# Editing a nanobody against adenosylcobinamide kinase

Target, adenosylcobinamide kinase from Bacillales: MVRGTLTFISGGVRSGKTGFAEEWLMNQSCSRLIYLATGVANDSEMEQRIKRHQQDRKDYKNNWLTIEQPRQIEEVLPSIQPGDGVLIDCITTWLANELYEGWAMDDPCFKRENCMHEKERRFHETISSLLKNGTTVVVISNEVLDEPISKIPDVVIYQQWLGMLHQWLVKESDYAYELTYGLAKKWK

Starting nanobody, numbered sequentially along the chain: QVQLVESGGGLVQPGGSLRLSCAASGFPFSKYAMNWVRQPPGKGLEWVSGIDAKGGTKTYADSVEGRFTIIRDNDKKMVYLQMTSLKTEDTAVYYCAREIAPSPSGAFGYPIVEGQGTQVTVSS

Here is the predicted structure of the unmutated complex.
Amino acid sequence: MVRGTLTFISGGVRSGKTGFAEEWLMNQSCSRLIYLATGVANDSEMEQRIKRHQQDRKDYKNNWLTIEQPRQIEEVLPSIQPGDGVLIDCITTWLANELYEGWAMDDPCFKRENCMHEKERRFHETISSLLKNGTTVVVISNEVLDEPISKIPDVVIYQQWLGMLHQWLVKESDYAYELTYGLAKKWK
Amino acid sequence: QVQLVESGGGLVQPGGSLRLSCAASGFPFSKYAMNWVRQPPGKGLEWVSGIDAKGGTKTYADSVEGRFTIIRDNDKKMVYLQMTSLKTEDTAVYYCAREIAPSPSGAFGYPIVEGQGTQVTVSS
């Protein structure tokens, strides 16, 4: 079985990273394209992104399927087929969703022993499984760390986990790009 | 493997001229639009010029129009930037960049910077 590829794309708000990721995937000869949205349903910006991905495009557009999966990305595996292209938009939001699971009960995941380690393991295994099954995977991250937030404990924990996640994604990726106002810089 | 190798930069006085070269390999060059992108000192990437796959359509940033000319040679797999009337604000590292996909239908694309670039310094 031919291993799929992993592409990691970073950039700030309005950097063009989503459009770049879409165009990149449409040029990879995928049989079907899946937009995996990690934002919550009542986020109006995320809702608009989802609606835009459902619009028809020219002859080169594959049929996009939208899956809303704020947490537990492993749950999408039964819906994914070999030859699919999967765009995960975005890992920064997914991480926040997982870290703060249980917040309403004053028991967020990051305060529980081994909770985040297990979620990290499942995420790594999900990506590895997609690649093993011949899936083209693109992961988008927002560069939301322009301002250091070092003294608020919950935010420091988020930054630490995000840093580790970025290191893993860069290490495991076949391609990595940084987007600035529609211009891509290739890092690998 | 895609490779873009820029050359031809140097130190030049204001009003001077330079011709930058970009040697391309590892992709079907004649099917891709090509671009020049620059990075001034301490600043981000800035698009300079583009040329379609056949060389029939050339585009320029307002700041360089009338002074710079983009040229391609599909047989040699080369892109050039002929720069004249250089100004101090043209000082930058210059990169050539291919489009993300072959022959886009005239829409704005995503130039990809992959090479080391070539330094142009315009100083009196």

All structures and binding outcomes here are computed predictions, not measurements.

## Step 1: phenylalanine in place of Tyr110

Q: What's the likely effect of this edit on the starting binder?

A: Likely a large loss in binding. Tyr110 rests against target Gly19, Phe20 and Gly182, whereas the variant cannot be placed reliably. Only a hydroxyl is removed, which suggests that it matters. The starting binder remains the template, the best design so far.

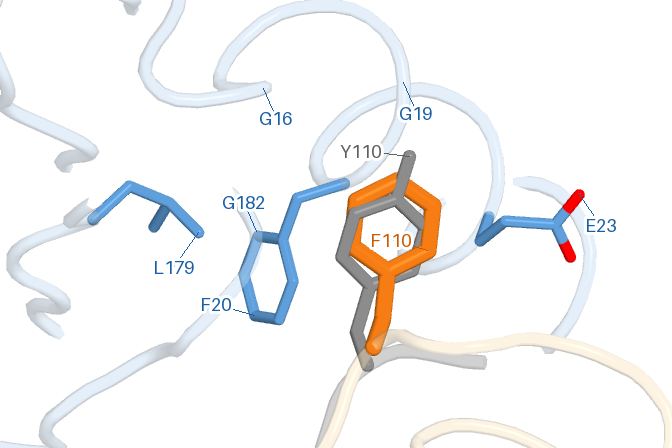
Phenylalanine (orange) in place of Tyr110 (gray), with target residues including Gly19, Phe20 and Gly182 in blue. Dashes in these pictures mark polar contacts in a single prediction; the discussion ignores those that don't recur across predictions.

## Step 2: lysine in place of Ile100

Q: Is this variant likely to gain or lose affinity?

A: Likely to lose a great deal. Ile100 contacts target Phe20, Glu23 and Trp24, but lysine yields no dependable binding position. Burying a charge against aromatic rings is probably costly.

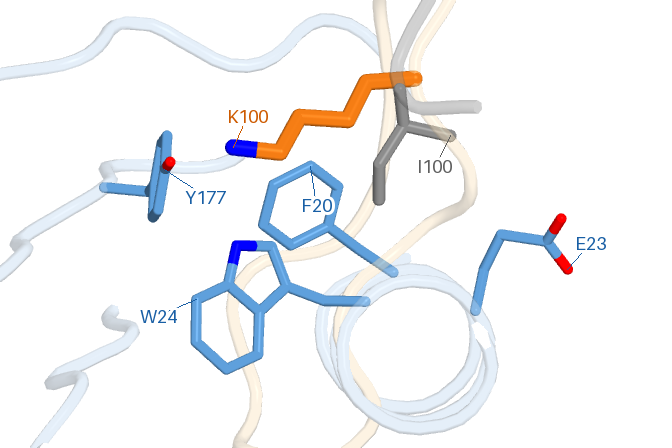
Lysine in place of Ile100, overlaid on the template's pose, near target Phe20, Glu23 and Trp24.

## Step 3: arginine in place of Ile100

Q: Is this variant a stronger binder than the template?

A: No, it is predicted to be far weaker. Isoleucine's packing again gives way to an uncertain complex. Despite the target's acidic Glu23, this patch seems to prefer a nonpolar partner.

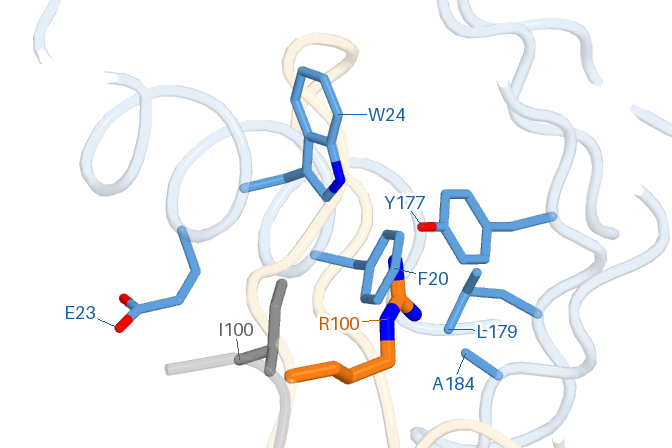
Arginine in place of Ile100, overlaid on the template's pose, near target Phe20, Glu23 and Trp24.

## Step 4: glycine in place of Pro102

Q: Is this edit likely to strengthen binding?

A: No, it probably weakens it. Pro102 only grazes target Asn27, yet the glycine variant has no convincing placement. Proline may help by stiffening the binder's loop.

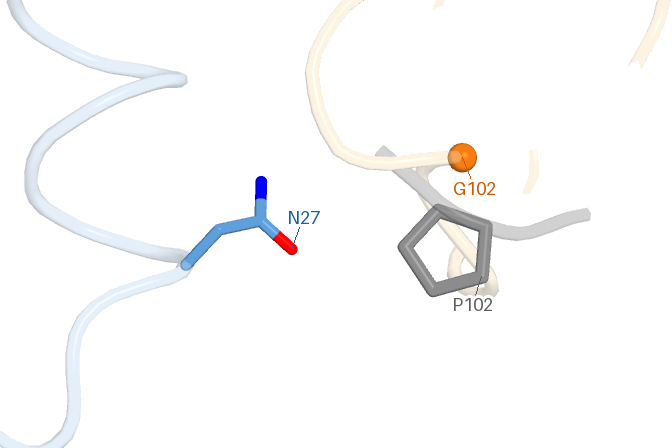
Glycine in place of Pro102, near target Asn27.

## Step 5: leucine in place of Ile100

Q: What's the likely effect of leucine here?

A: Likely a large gain in binding. Like isoleucine, leucine touches target Phe20, Glu23 and Trp24. Binder Tyr110 now also reaches target Gly16 and hydrogen-bonds to the Phe20 backbone. Leucine branches farther from the main chain, which may let the loop settle better. This variant becomes the template.

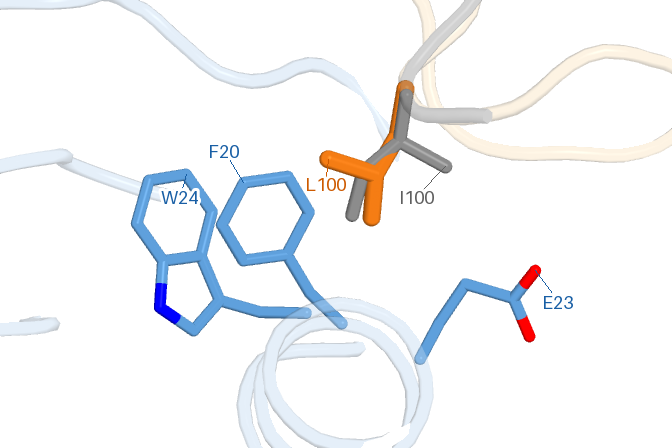
Leucine in place of Ile100, with target Phe20, Glu23 and Trp24.

## Step 6: serine in place of Ala101

Q: Should we expect this variant to gain or lose affinity?

A: Expect a gain. Alanine just brushes target Glu23 and Asn27, while serine sits against Glu23 and hydrogen-bonds to it. A small hydroxyl-bearing side chain seems well suited to that carboxylate. Ser101 joins Leu100 in the template.

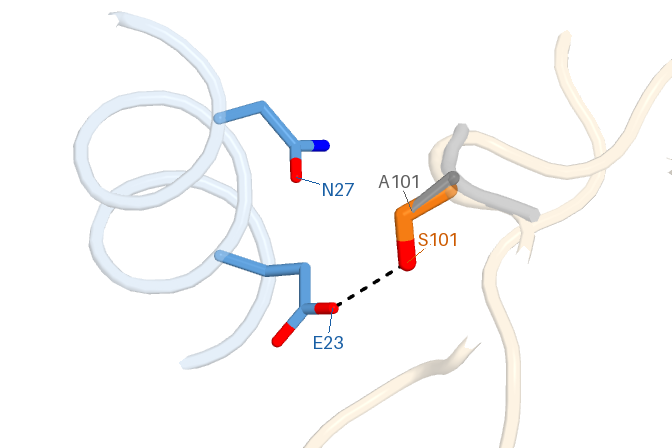
Serine in place of Ala101, with target Glu23 and Asn27.

## Step 7: methionine in place of Ile112

Q: Does this variant bind more strongly than the template?

A: No, its predicted binding is much weaker. Ile112 meets target Phe20, Tyr177 and Ala184, while methionine keeps only Phe20. The binder shifts, and its Glu114 loses a salt bridge to target Lys186. A compact, branched side chain probably fills this space better.

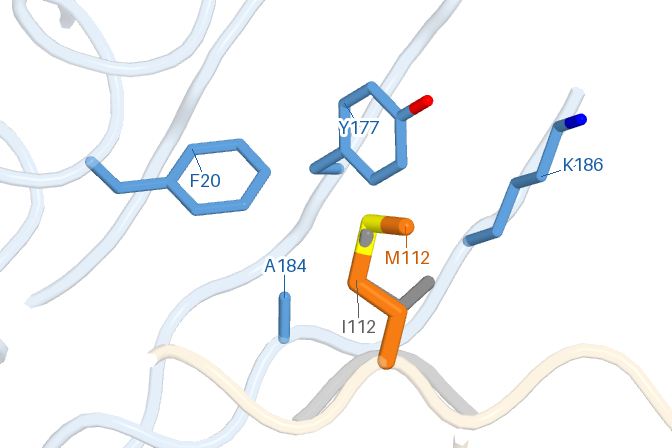
Methionine in place of Ile112, with target Phe20, Tyr177, Ala184 and Lys186.

## Step 8: methionine in place of Tyr110

Q: Is methionine here likely to strengthen binding?

A: No, it probably weakens it greatly. Methionine adds contacts with target Leu179, Leu183 and Ala184, but gives up Gly19 and the hydrogen bond to Phe20. The binder moves, and its Trp47 leaves target Leu183. The new packing apparently cannot replace tyrosine's anchoring.

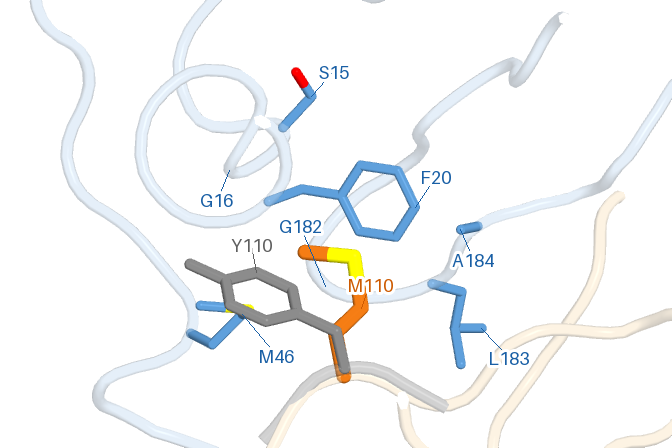
Methionine in place of Tyr110, with the template overlaid on the new pose, near target Phe20, Leu183 and Ala184.

## Step 9: glutamine in place of Pro111

Q: What is this edit likely to do to binding?

A: Likely reduce it. Glutamine keeps proline's contact with target Leu183 and backbone hydrogen bond to Ala184, adding another to Gly182. However, binder Tyr110 loses its hydrogen bond, and Ser101 its packing against target Glu23. Proline's rigidity may keep the loop aligned.

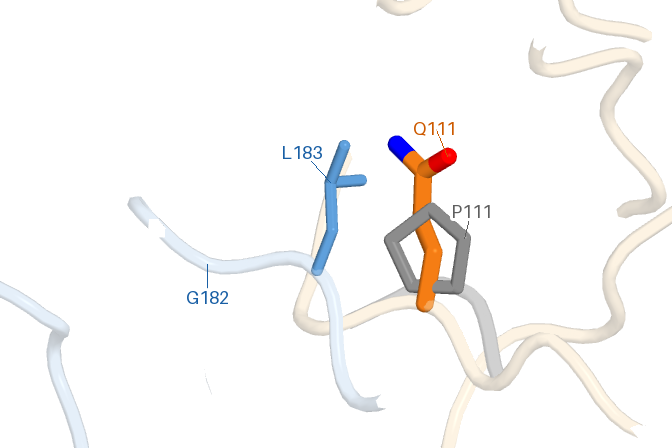
Glutamine in place of Pro111, with target Gly182 and Leu183.

## Step 10: arginine in place of Tyr110

Q: Is affinity likely to rise or fall in this variant?

A: Likely to fall. Arginine still touches target Gly19 and Phe20 and forms a salt bridge with Glu23. That charge pair seems too little to offset losing target Gly16, Gly182 and the hydrogen bond to Phe20.

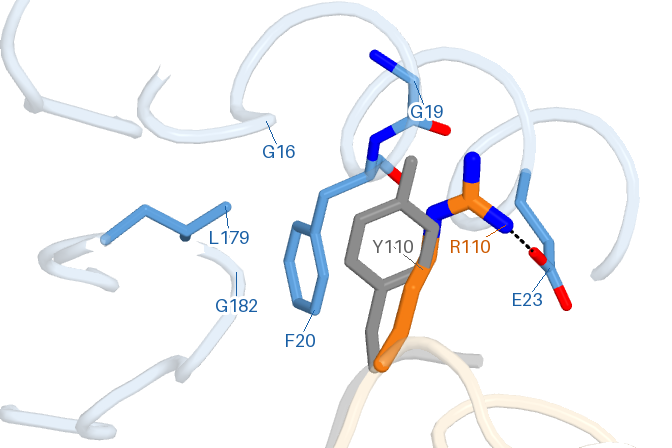
Arginine in place of Tyr110, with target Gly19, Phe20 and Glu23.

## Step 11: glycine in place of Phe108

Q: Is this variant a stronger binder than the template?

A: Yes, it is predicted to be stronger. Neither residue touches the target consistently, so direct contacts do not explain the gain. Glycine may let the loop bend more easily. The template now carries Leu100, Ser101 and Gly108.

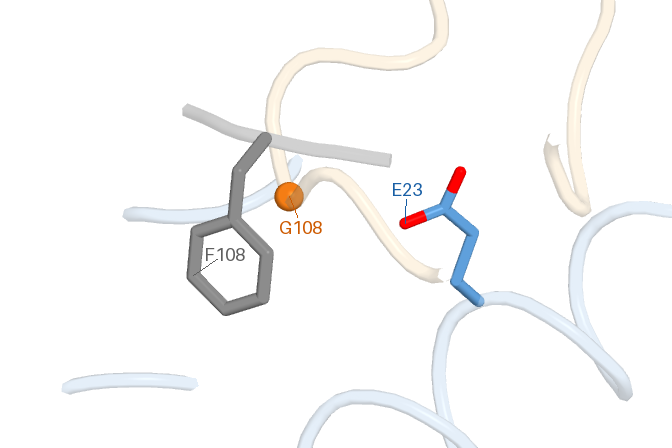
Glycine in place of Phe108, with target Glu23.

## Step 12: threonine in place of Pro104

Q: Is this edit likely to strengthen binding?

A: No, it is probably neutral. Neither proline nor threonine makes lasting contact with the target, which may explain the tolerance. The template keeps Pro104.

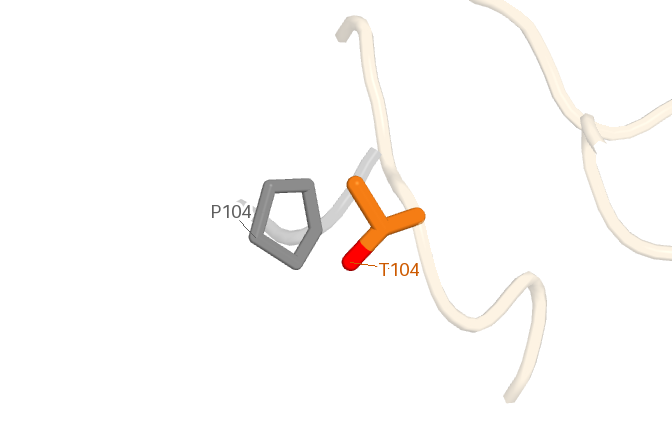
Threonine in place of Pro104, with no target residue near enough to show.

## Step 13: tryptophan in place of Leu100

Q: What's the likely effect of tryptophan here?

A: Likely a large loss in binding. Leu100 lies against target Phe20, Glu23 and Trp24, and its backbone hydrogen-bonds to Asn27. Tryptophan retains only Trp24, and binder Ser101 loses hydrogen bonds to target Glu23 and Asn27. The double ring is probably too bulky.

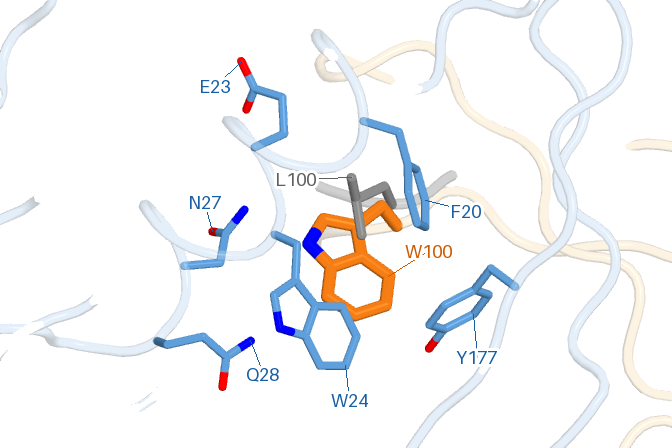
Tryptophan in place of Leu100, with target Phe20, Glu23, Trp24 and Asn27.

## Step 14: valine in place of Leu100

Q: Is this variant likely to gain or lose affinity?

A: Likely to lose heavily. Valine still meets target Phe20, Glu23 and Trp24, but the binder shifts. Its residues 100 and 101 lose their hydrogen bonds to target Asn27, and Tyr110 its bond to target Phe20. Valine is shorter than leucine and, like isoleucine, branches beside the backbone, so it may seat the loop poorly.

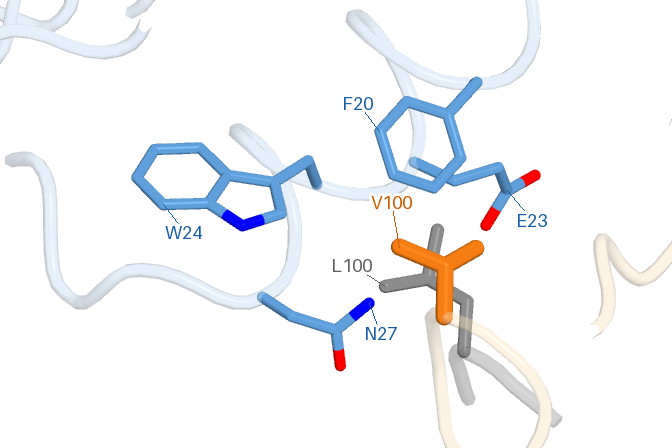
Valine in place of Leu100, with target Phe20, Glu23, Trp24 and Asn27.

## Step 15: threonine in place of Val113

Q: Does this variant bind more strongly than the template?

A: No, it is modelled as weaker. Val113 forms backbone hydrogen bonds with target Ala184 and Lys186, and threonine keeps only the first. Binder Ile112 gains contact with target Ala184, but binder Glu114 stops packing against Lys186. Since the shapes are similar, threonine's polarity may be what disturbs the pairing.

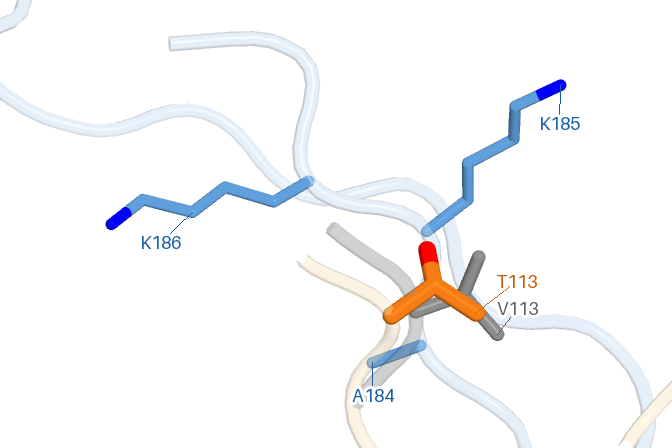
Threonine in place of Val113, with target Ala184, Lys185 and Lys186.

## Step 16: asparagine in place of Pro111

Q: Is asparagine here likely to strengthen binding?

A: No, it probably weakens it sharply. Asparagine keeps the backbone bond to target Ala184 and adds one to Gly182. Yet both it and binder Trp47 lose touch with target Leu183, and Tyr110's hydrogen bond disappears. Proline again appears to organize the surrounding contacts.

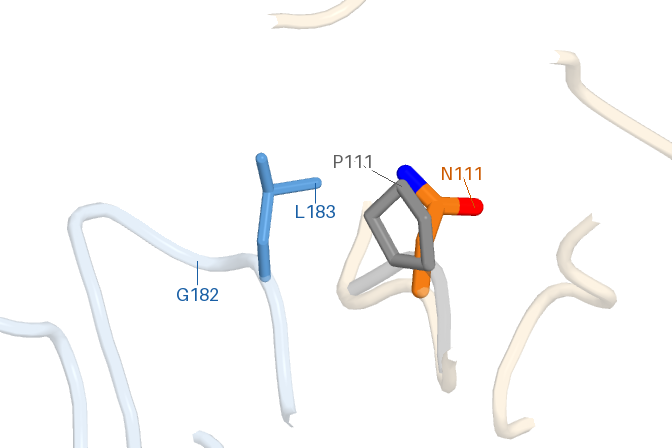
Asparagine in place of Pro111, with target Gly182 and Leu183.

## Step 17: isoleucine in place of Tyr110

Q: What's the likely effect of this edit?

A: Likely a loss in binding. Isoleucine picks up target Leu183 and Ala184 but drops Gly19, Glu23 and the hydrogen bond to Phe20. Binder Leu100 also loses its bond to target Asn27. This site seems to need tyrosine's ring and hydroxyl together.

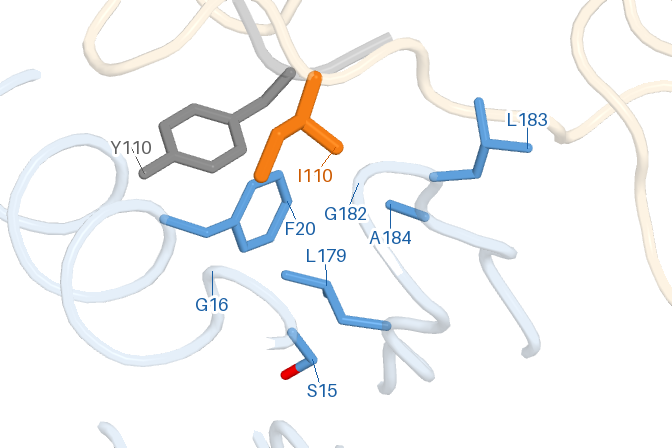
Isoleucine in place of Tyr110, with target Gly16, Phe20, Leu183 and Ala184.

## Step 18: arginine in place of Pro111

Q: Should we expect this variant to gain or lose affinity?

A: Expect a large loss. Arginine preserves the contact with target Leu183 and backbone bond to Ala184, and adds one to Gly182. These contacts do not explain the drop, though losing proline's rigidity might.

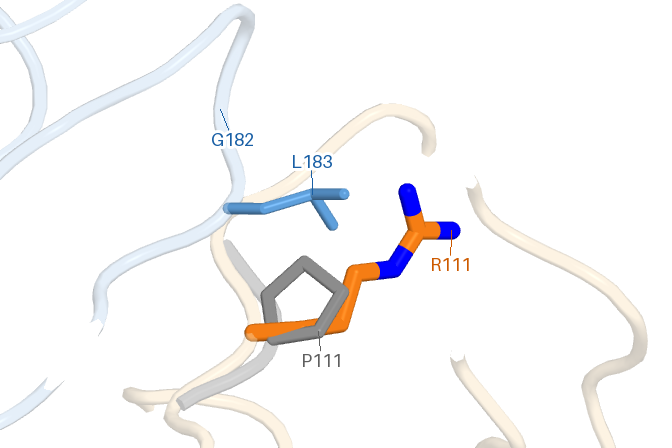
Arginine in place of Pro111, with target Gly182 and Leu183.

## The resulting design

The best design has leucine in place of Ile100, serine in place of Ala101 and glycine in place of Phe108. Its interface is modelled with confidence, and it is predicted to bind far better than the starting nanobody.

Final sequence: QVQLVESGGGLVQPGGSLRLSCAASGFPFSKYAMNWVRQPPGKGLEWVSGIDAKGGTKTYADSVEGRFTIIRDNDKKMVYLQMTSLKTEDTAVYYCARELSPSPSGAGGYPIVEGQGTQVTVSS

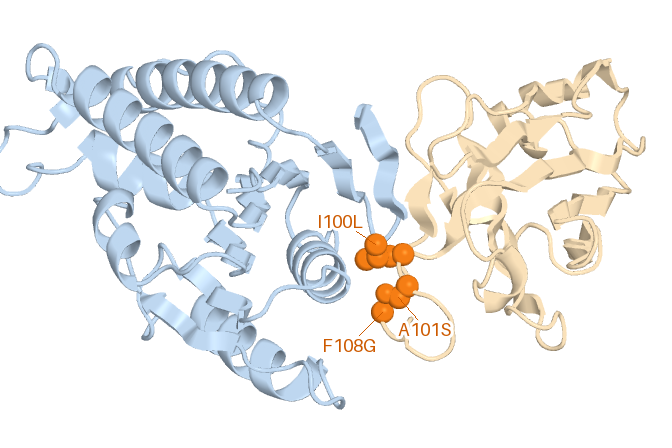
The final complex, with the target pale blue, the binder pale orange and the edited side chains as orange spheres.

## What this target wants from a binder

On the target's helix, the predictions favor leucine at binder position 100 against Phe20 and Trp24, and serine at 101 to hydrogen-bond with Glu23 and Asn27. They favor tyrosine at 110, packing near the target's glycines and bonding to its Phe20 backbone.

Along the target's strand, they favor rigid Pro111 and nonpolar Val113 for backbone pairing, branched Ile112 against target Phe20 and Tyr177, and acidic Glu114 opposite target Lys186. Binder Val37, Leu45 and Trp47, never edited here, contact target Leu183. Away from close contact, the binder's loop does better with Pro102 and Gly108.

The predictions argue against positive charge, extra bulk or branching beside the backbone at position 100. They also discourage trading away Tyr110 or Pro111, even for a new salt bridge or hydrogen bond.